# Fitting a helical minibinder to a DUF5683 protein

A lone histidine sits in a loop of the DUF5683 domain-containing protein from Nitrospirota, surrounded by helices rich in phenylalanine, isoleucine and leucine. This largely oily surface is the target of an 85-residue minibinder.

Target sequence: MADMSDKRKSNQIAFILSGIHPGLGQFYNEDWGKGIAFFVSFFFLNGLLLPESYLDILRMKVPMSWNLFVRLLLLGAFWAVSIYDADRSAKRRNAALSAPSRT

Starting binder: SSPAEKAARKARKKELRKEIPELISAASLNALLAHIAFNEALGTGDGKKGKEKLAETVTNIAKMLPDALKAYDAQKEFEELEALD

Predicted complex (target, then binder):
Amino acid sequence: MADMSDKRKSNQIAFILSGIHPGLGQFYNEDWGKGIAFFVSFFFLNGLLLPESYLDILRMKVPMSWNLFVRLLLLGAFWAVSIYDADRSAKRRNAALSAPSRT
Amino acid sequence: SSPAEKAARKARKKELRKEIPELISAASLNALLAHIAFNEALGTGDGKKGKEKLAETVTNIAKMLPDALKAYDAQKEFEELEALD
């Protein structure tokens, strides 16, 4: 009984960790392959979609164009997907632990 | 549980509500710094400068992790206190 409770995941913790950086919530869920994929992909996706200097973007030296806006939206969407997946995967893991094992 | 124990749990939860966002923010800052360094590594034509910026990327990832783990520990404690109420 105690071993089963130790396997439960908090979806709030998964949410928070992937909120800090994509992949961390998946690591918490012990989804190591997904965690590595989200984590590493976000670095390369940022490099691909934002070749400009981050500091120039933050200081508003890069004009806000439709193209830049779409690139920022794509990065935000990727990050949001990572958060959502971490939260749902934790919930699915907990539901499987509570379900009847056989019919 | 006694009124004193309930008051102590409430006070500790209030502390954690303040601490958790601070830890998230600290970890997120190092995550941002890692991305800034990585972006510079990809943008440079100087291989020596590129290697320096990749080292900064790894350093900032390493600095992010303690605060992320503290946020995890704090959130876990908060949830344990919630379960007692």

All structures and effects described here come from computation, and none from experiment.

The binder's first helix places H35 against the target's histidine, H21, and reaches target F43 and Y54. Its second helix runs past target F39, I20 and I13. Each mutant is built from the best design so far and compared with it, and every substitution is in the binder.

## The first helix near target I20

The first mutant carries S28→L, replacing a serine that only grazes target I20. Its predicted grip on the target loosens. The leucine packs against target I20 and W79, and binder M64 reaches target H21. However, binder H35 loses target N46 and Y54, and binder L42 loses target G47. The extra bulk may nudge the helix out of place, giving up established contacts for new ones.

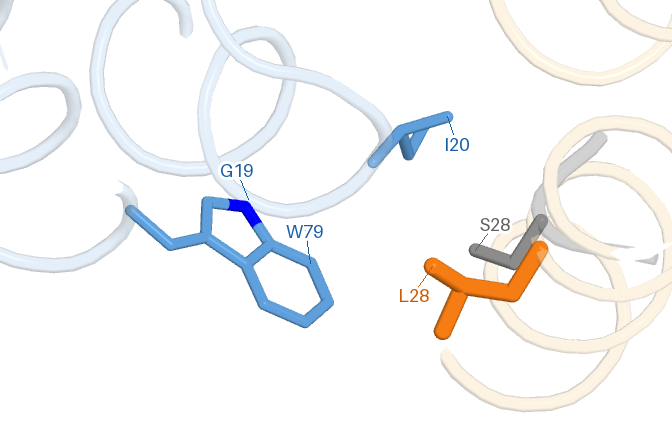
S28→L near target G19, I20 and W79, with the old side chain in gray, the new one in orange and target residues in blue. In every panel, a dashed line is a polar contact in that particular model; some don't hold up in repeat predictions, and the text doesn't count them.

Next come I24→M, F38→A and E40→G together. I24 rests on target I16 and I20, F38 lies against target F43 and F44, and E40 brushes target L55. With these in place, the binder is predicted to fall far short of the best design so far, and no reliable bound structure emerges. Losing an aromatic ring and putting a flexible glycine into a helix are both plausible costs, but their effects cannot be separated.

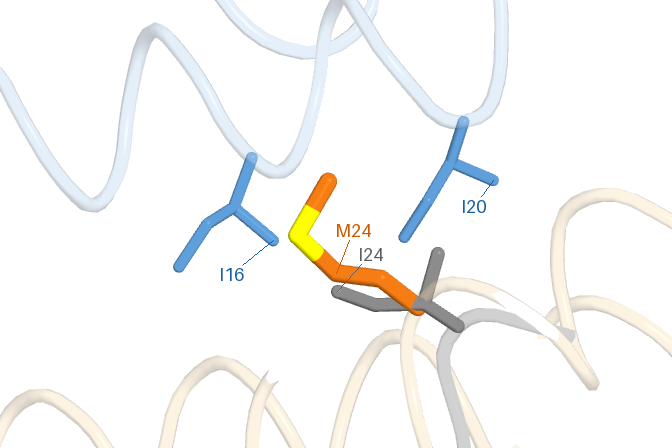
I24→M beside target I16 and I20.

I24→V, made alone, shortens the same isoleucine that meets target I16 and I20. The model marks this mutant as probably a better binder, and it becomes the best design so far. Valine keeps target I20 but gives up I16, while binder L42 eases away from target G47. The contacts do not explain the gain, though a smaller side chain may let the helix settle more comfortably.

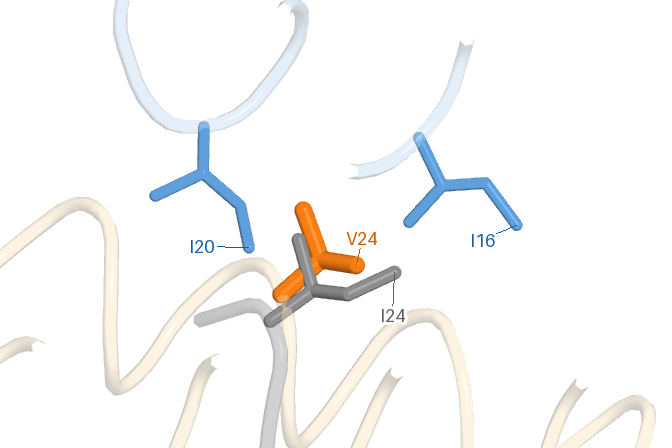
I24→V beside target I16 and I20.

L29→T replaces a leucine that has no lasting contact with the target. The computed verdict is essentially unchanged binding, and the substitution is not kept. Threonine also stays clear of the target, which probably explains why the switch to a polar side chain matters so little.

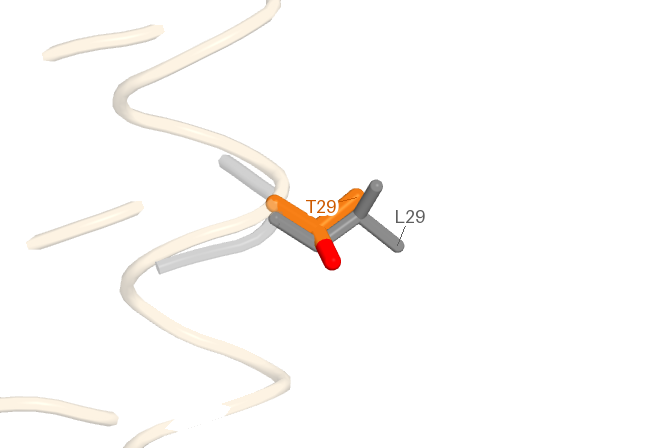
L29→T, with no target residue near enough to draw.

## Around target H21 and the I13 helix

A31→Y, L42→Y and D73→L arrive together. A31 lightly touches target I20 and H21, L42 skims target G47, and D73 makes no regular contact. In silico, this mutant's affinity falls far below that of the best design so far, and its placement on the target is uncertain. A tyrosine may be too large for the space around position 31, although either accompanying change could contribute.

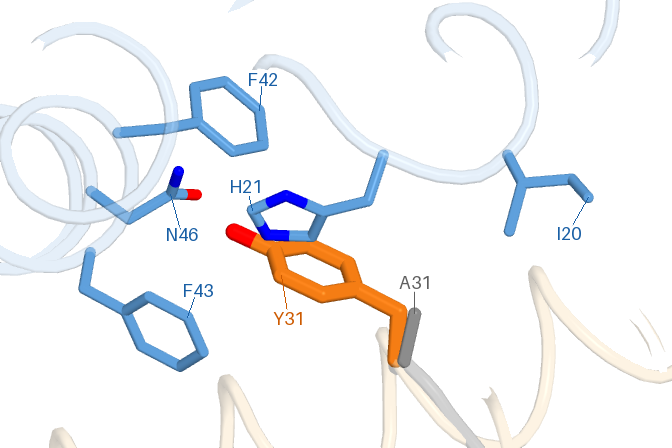
A31→Y near target I20, H21, F42, F43 and N46, with the mutant overlaid on the earlier design's pose.

On the second helix, Q75→V replaces a glutamine lying against target I13 and I16. The modelled grip weakens. Valine touches the same isoleucines, so the contacts offer no clear reason. Its short, branched side chain may cover them less well or suit the helix less than glutamine does. An oily neighborhood does not guarantee that an oilier residue helps.

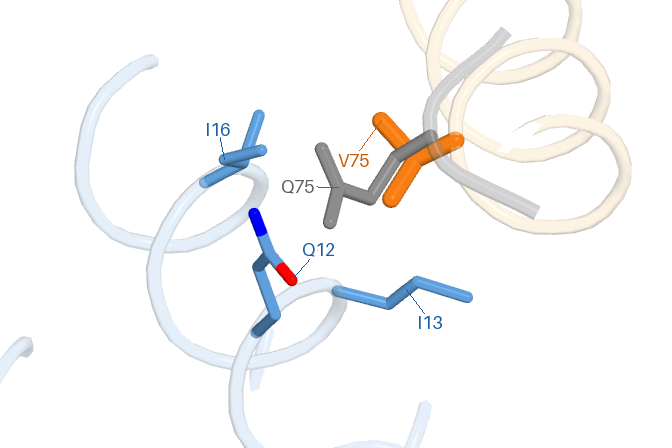
Q75→V beside target Q12, I13 and I16.

A31→K is a single change to the alanine that just reaches target I20 and H21. With lysine in place, the binder is expected to underperform the best design so far. The new side chain hydrogen-bonds to the backbone of target I20 and packs against target H21 and W79. Partly burying a charge may cost more than these contacts repay. Together with the tyrosine mutant, this suggests that position 31 is best left small.

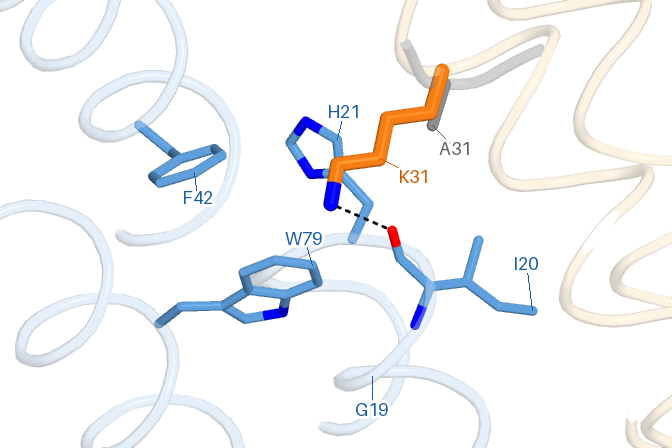
A31→K among target G19, I20, H21, F42 and W79.

Another mutant combines I36→L, M64→R and Y72→I. I36 leans on target Y54, M64 on target I20 and L24, and Y72 on target I13 and Y28. It is probably a much worse binder, with no dependable docking predicted. Arginine brings a charge into a hydrophobic patch, which makes it a natural suspect, but it is not tested alone.

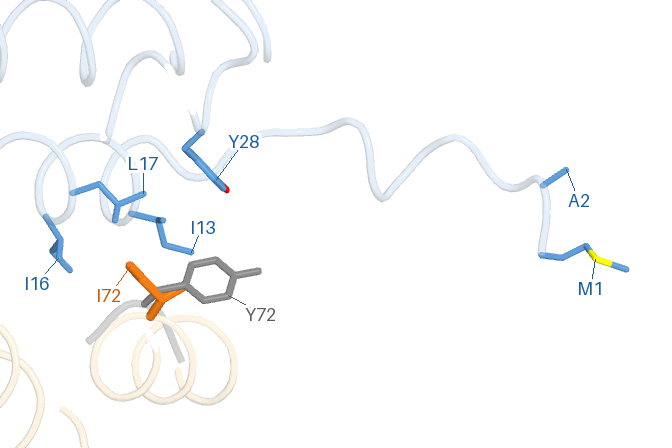
Y72→I near target I13, I16, L17 and Y28.

## Target Y54, F43 and the binder's margins

N39→Q, E40→D and I61→M are made together. N39 hydrogen-bonds to the backbone of target L50 and E52 and packs against target Y54. E40 grazes target L55, and I61 sits on target F39 and F43. The predicted verdict is reduced binding. Glutamine retains L50 and Y54 but loses the bond to E52, and aspartate no longer reaches L55. Methionine keeps both phenylalanines, while binder A34 slips off target F43. Asparagine's shorter reach may fit the loop better, though the other changes could share the blame.

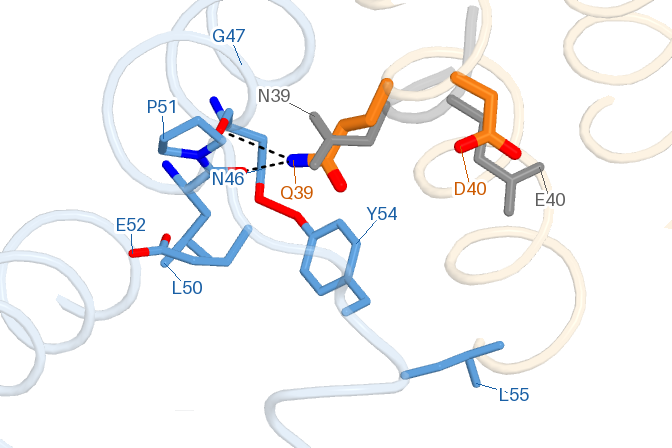
N39→Q and E40→D near target L50, P51, E52, Y54 and L55.

L33→K puts a charge at a position with no persistent target contact. In silico, affinity is on par with the best design so far, which stays as it is. Lysine finds no partner either. Elsewhere, binder M64 picks up target F39 and binder N39 loses its packing on target Y54, with little apparent net effect.

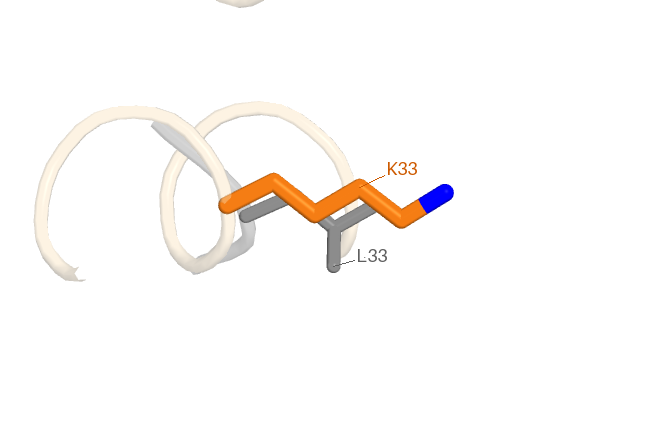
L33→K, with no target residue within drawing range.

The next mutant joins L32→I, I61→V and E79→K. L32 packs against target Y54, I61 contacts target F39 and F43, and E79 hydrogen-bonds to target S10. The computed grip loosens sharply, leaving no trustworthy model of the complex. Reshaping the aliphatic side chains could spoil their fit against the rings, and lysine cannot accept a hydrogen bond as glutamate can. Which change matters most is unresolved.

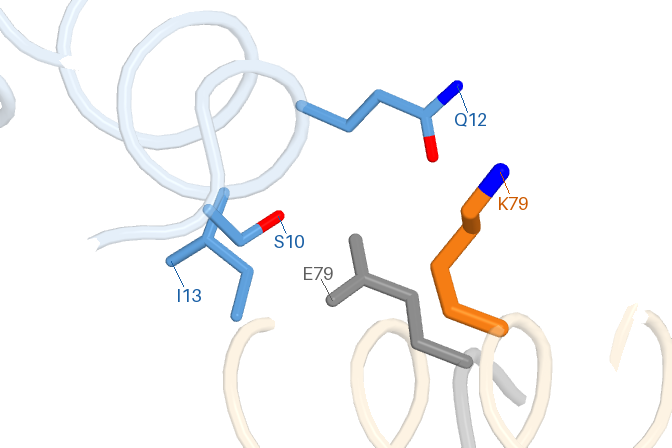
E79→K near target S10, Q12 and I13.

I36→R, F38→L and L42→A all alter the first helix. I36 contacts target Y54, F38 spans target F43 and F44, and L42 brushes target G47. With these in place, the binder trails the best design so far by a wide predicted margin. Arginine meets target S53 instead of Y54, leucine holds only F43, and alanine loses touch. Binder N39 gains a hydrogen bond to the backbone of target P51, but binder H35 and N39 both leave target Y54, and binder T57 leaves target F43. The widespread loss of packing on aromatic rings probably outweighs the new bond.

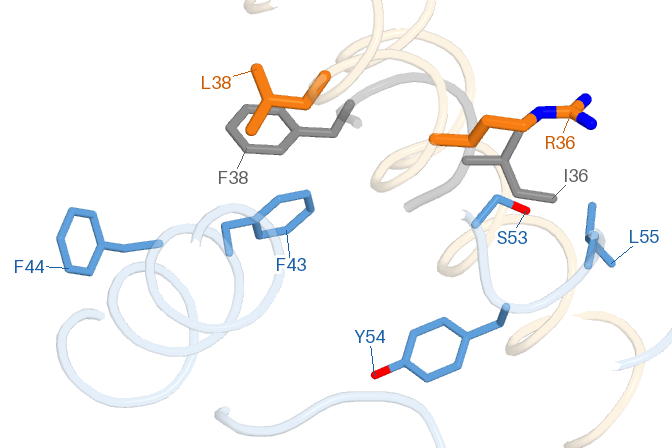
I36→R and F38→L near target F43, F44, S53, Y54 and L55.

## The central histidines and their surroundings

H35→G removes the side chain that hydrogen-bonds to target H21 and packs against target F42, F43, N46 and Y54. The prediction points to a far worse binder. The binding pose shifts, leaving glycine only faintly touching target F44, G47 and L48. Binder V24, N39 and T57 lose their packing on target I20, Y54 and F43, respectively. Because this is a single substitution, it is good evidence that histidine anchors the modelled interface, probably by combining a flat ring with a polar bonding group. Glycine may also weaken the helix.

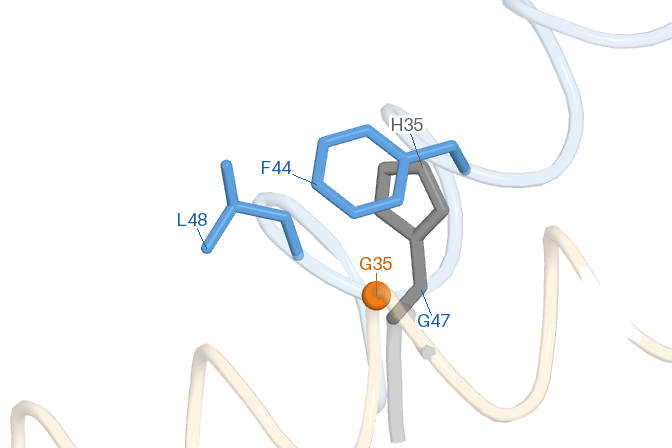
H35→G near target F44, G47 and L48, with the old binder overlaid on the new pose.

E82→K reverses a charge near the binder's C-terminus, where the glutamate does not engage the target. The modelled verdict is about the same binding, and the change is left behind. Lysine remains out of contact too, so the target seems indifferent to the charge here.

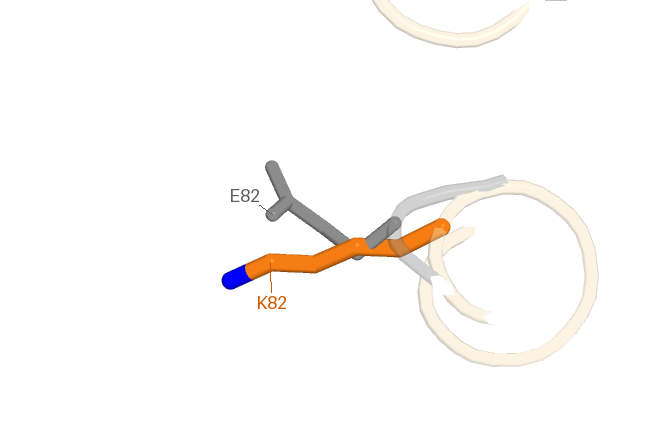
E82→K, with no target residue close enough to show.

H35→I, M64→W and D73→S form another mutant. H35 has its bond to target H21 and its packing around target F43, M64 rests on target I20 and L24, and D73 is free of the target. In silico, affinity declines steeply, and no convincing bound arrangement is found. Isoleucine, like glycine, cannot supply the histidine's hydrogen bond, and tryptophan may crowd the methionine's patch. Either could account for the result.

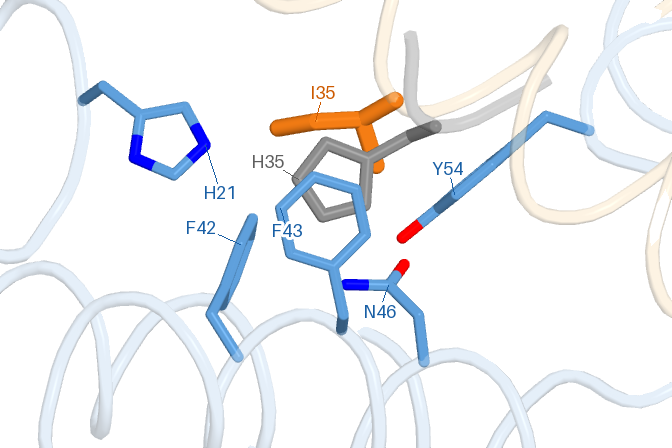
H35→I among target H21, F42, F43, N46 and Y54.

A34→Y comes with N39→Q and E40→L. A34 sits against target F43, N39 bonds to the backbone of target L50 and E52 beside Y54, and E40 just reaches target L55. The predicted grip is much looser, and the binder cannot be placed with confidence. Tyrosine may collide with F43 where alanine fits. Both mutants carrying Q39 fare worse, but both also alter position 40, so glutamine's role remains uncertain.

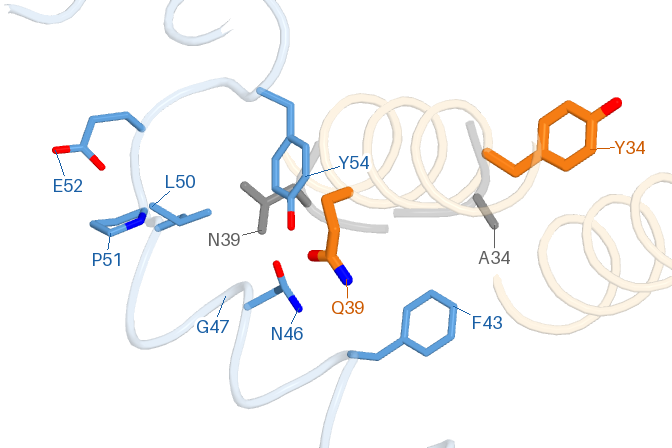
N39→Q and A34→Y near target F43, N46, L50, E52 and Y54, with the mutant overlaid on the earlier design's pose.

## The second helix beside target I13 and Y28

A68→S, Y72→M and K76→N lie along one face of the second helix. A68 grazes target L17 and I20, Y72 packs against target I13 and Y28, and K76 lightly touches target I13. With these in place, the binder is predicted to outperform the best design so far, and all are kept. Methionine preserves the tyrosine's partners, serine adds a light touch on target L24, and asparagine still skims I13. Binder M64 also packs against target F39. A flexible methionine might let the helix seat more closely, but the credit belongs to the group.

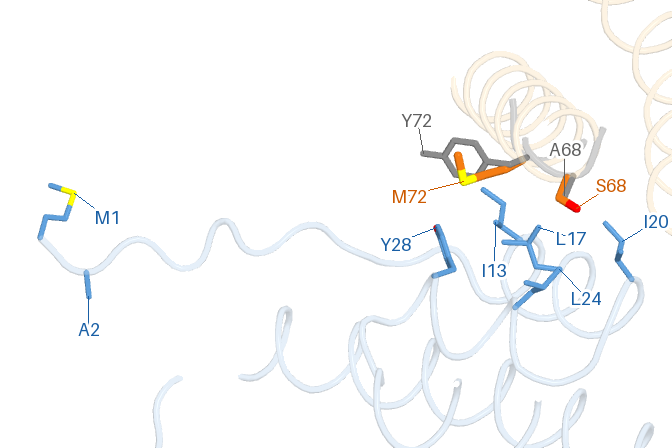
Y72→M and A68→S near target I13, L17, I20, L24 and Y28.

## What the target asks of a binder

The best design overall carries I24→V, A68→S, Y72→M and K76→N. It is predicted to bind far better than the starting binder, and its interface is modelled with confidence.

Final binder: SSPAEKAARKARKKELRKEIPELVSAASLNALLAHIAFNEALGTGDGKKGKEKLAETVTNIAKMLPDSLKAMDAQNEFEELEALD

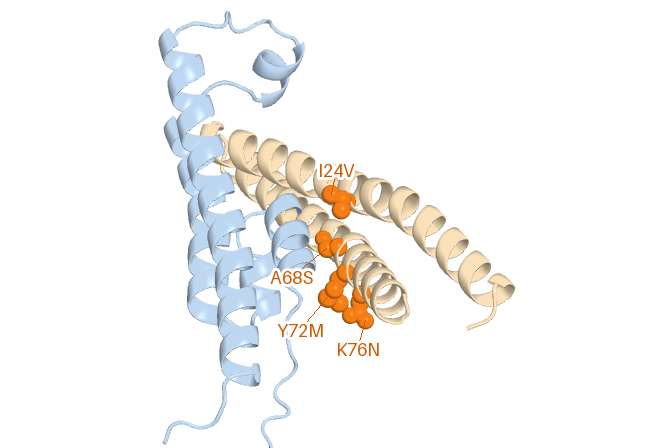
The final complex, with the target in pale blue, the binder in pale orange and side chains that differ from the start as orange spheres.

The predictions favor a histidine at binder position 35, bonded to target H21 and nested among its aromatic neighbors. Around it, they favor keeping binder L32 and I36 on target Y54, and binder N39 bonded to the backbone of target L50. Target F43 is covered by a small A34, an aromatic F38, and T57 and I61 from the binder's second helix. Apart from H35, these preferences rest on the modelled contacts and on mutants with several substitutions.

Toward target I20 and I13, the predictions favor modest or flexible side chains on the binder: valine at 24, methionine at 64, glutamine at 75, and the combination of S68, M72 and N76. Binder E79 supplies a hydrogen bond to target S10 at the edge, while positions 29, 33 and 82 tolerate the changes tried.

The predictions weigh against adding bulk at binder positions 28 and 31, pushing charges into the oily surface, and gaining a new hydrogen bond at the expense of packing on target F43 and Y54.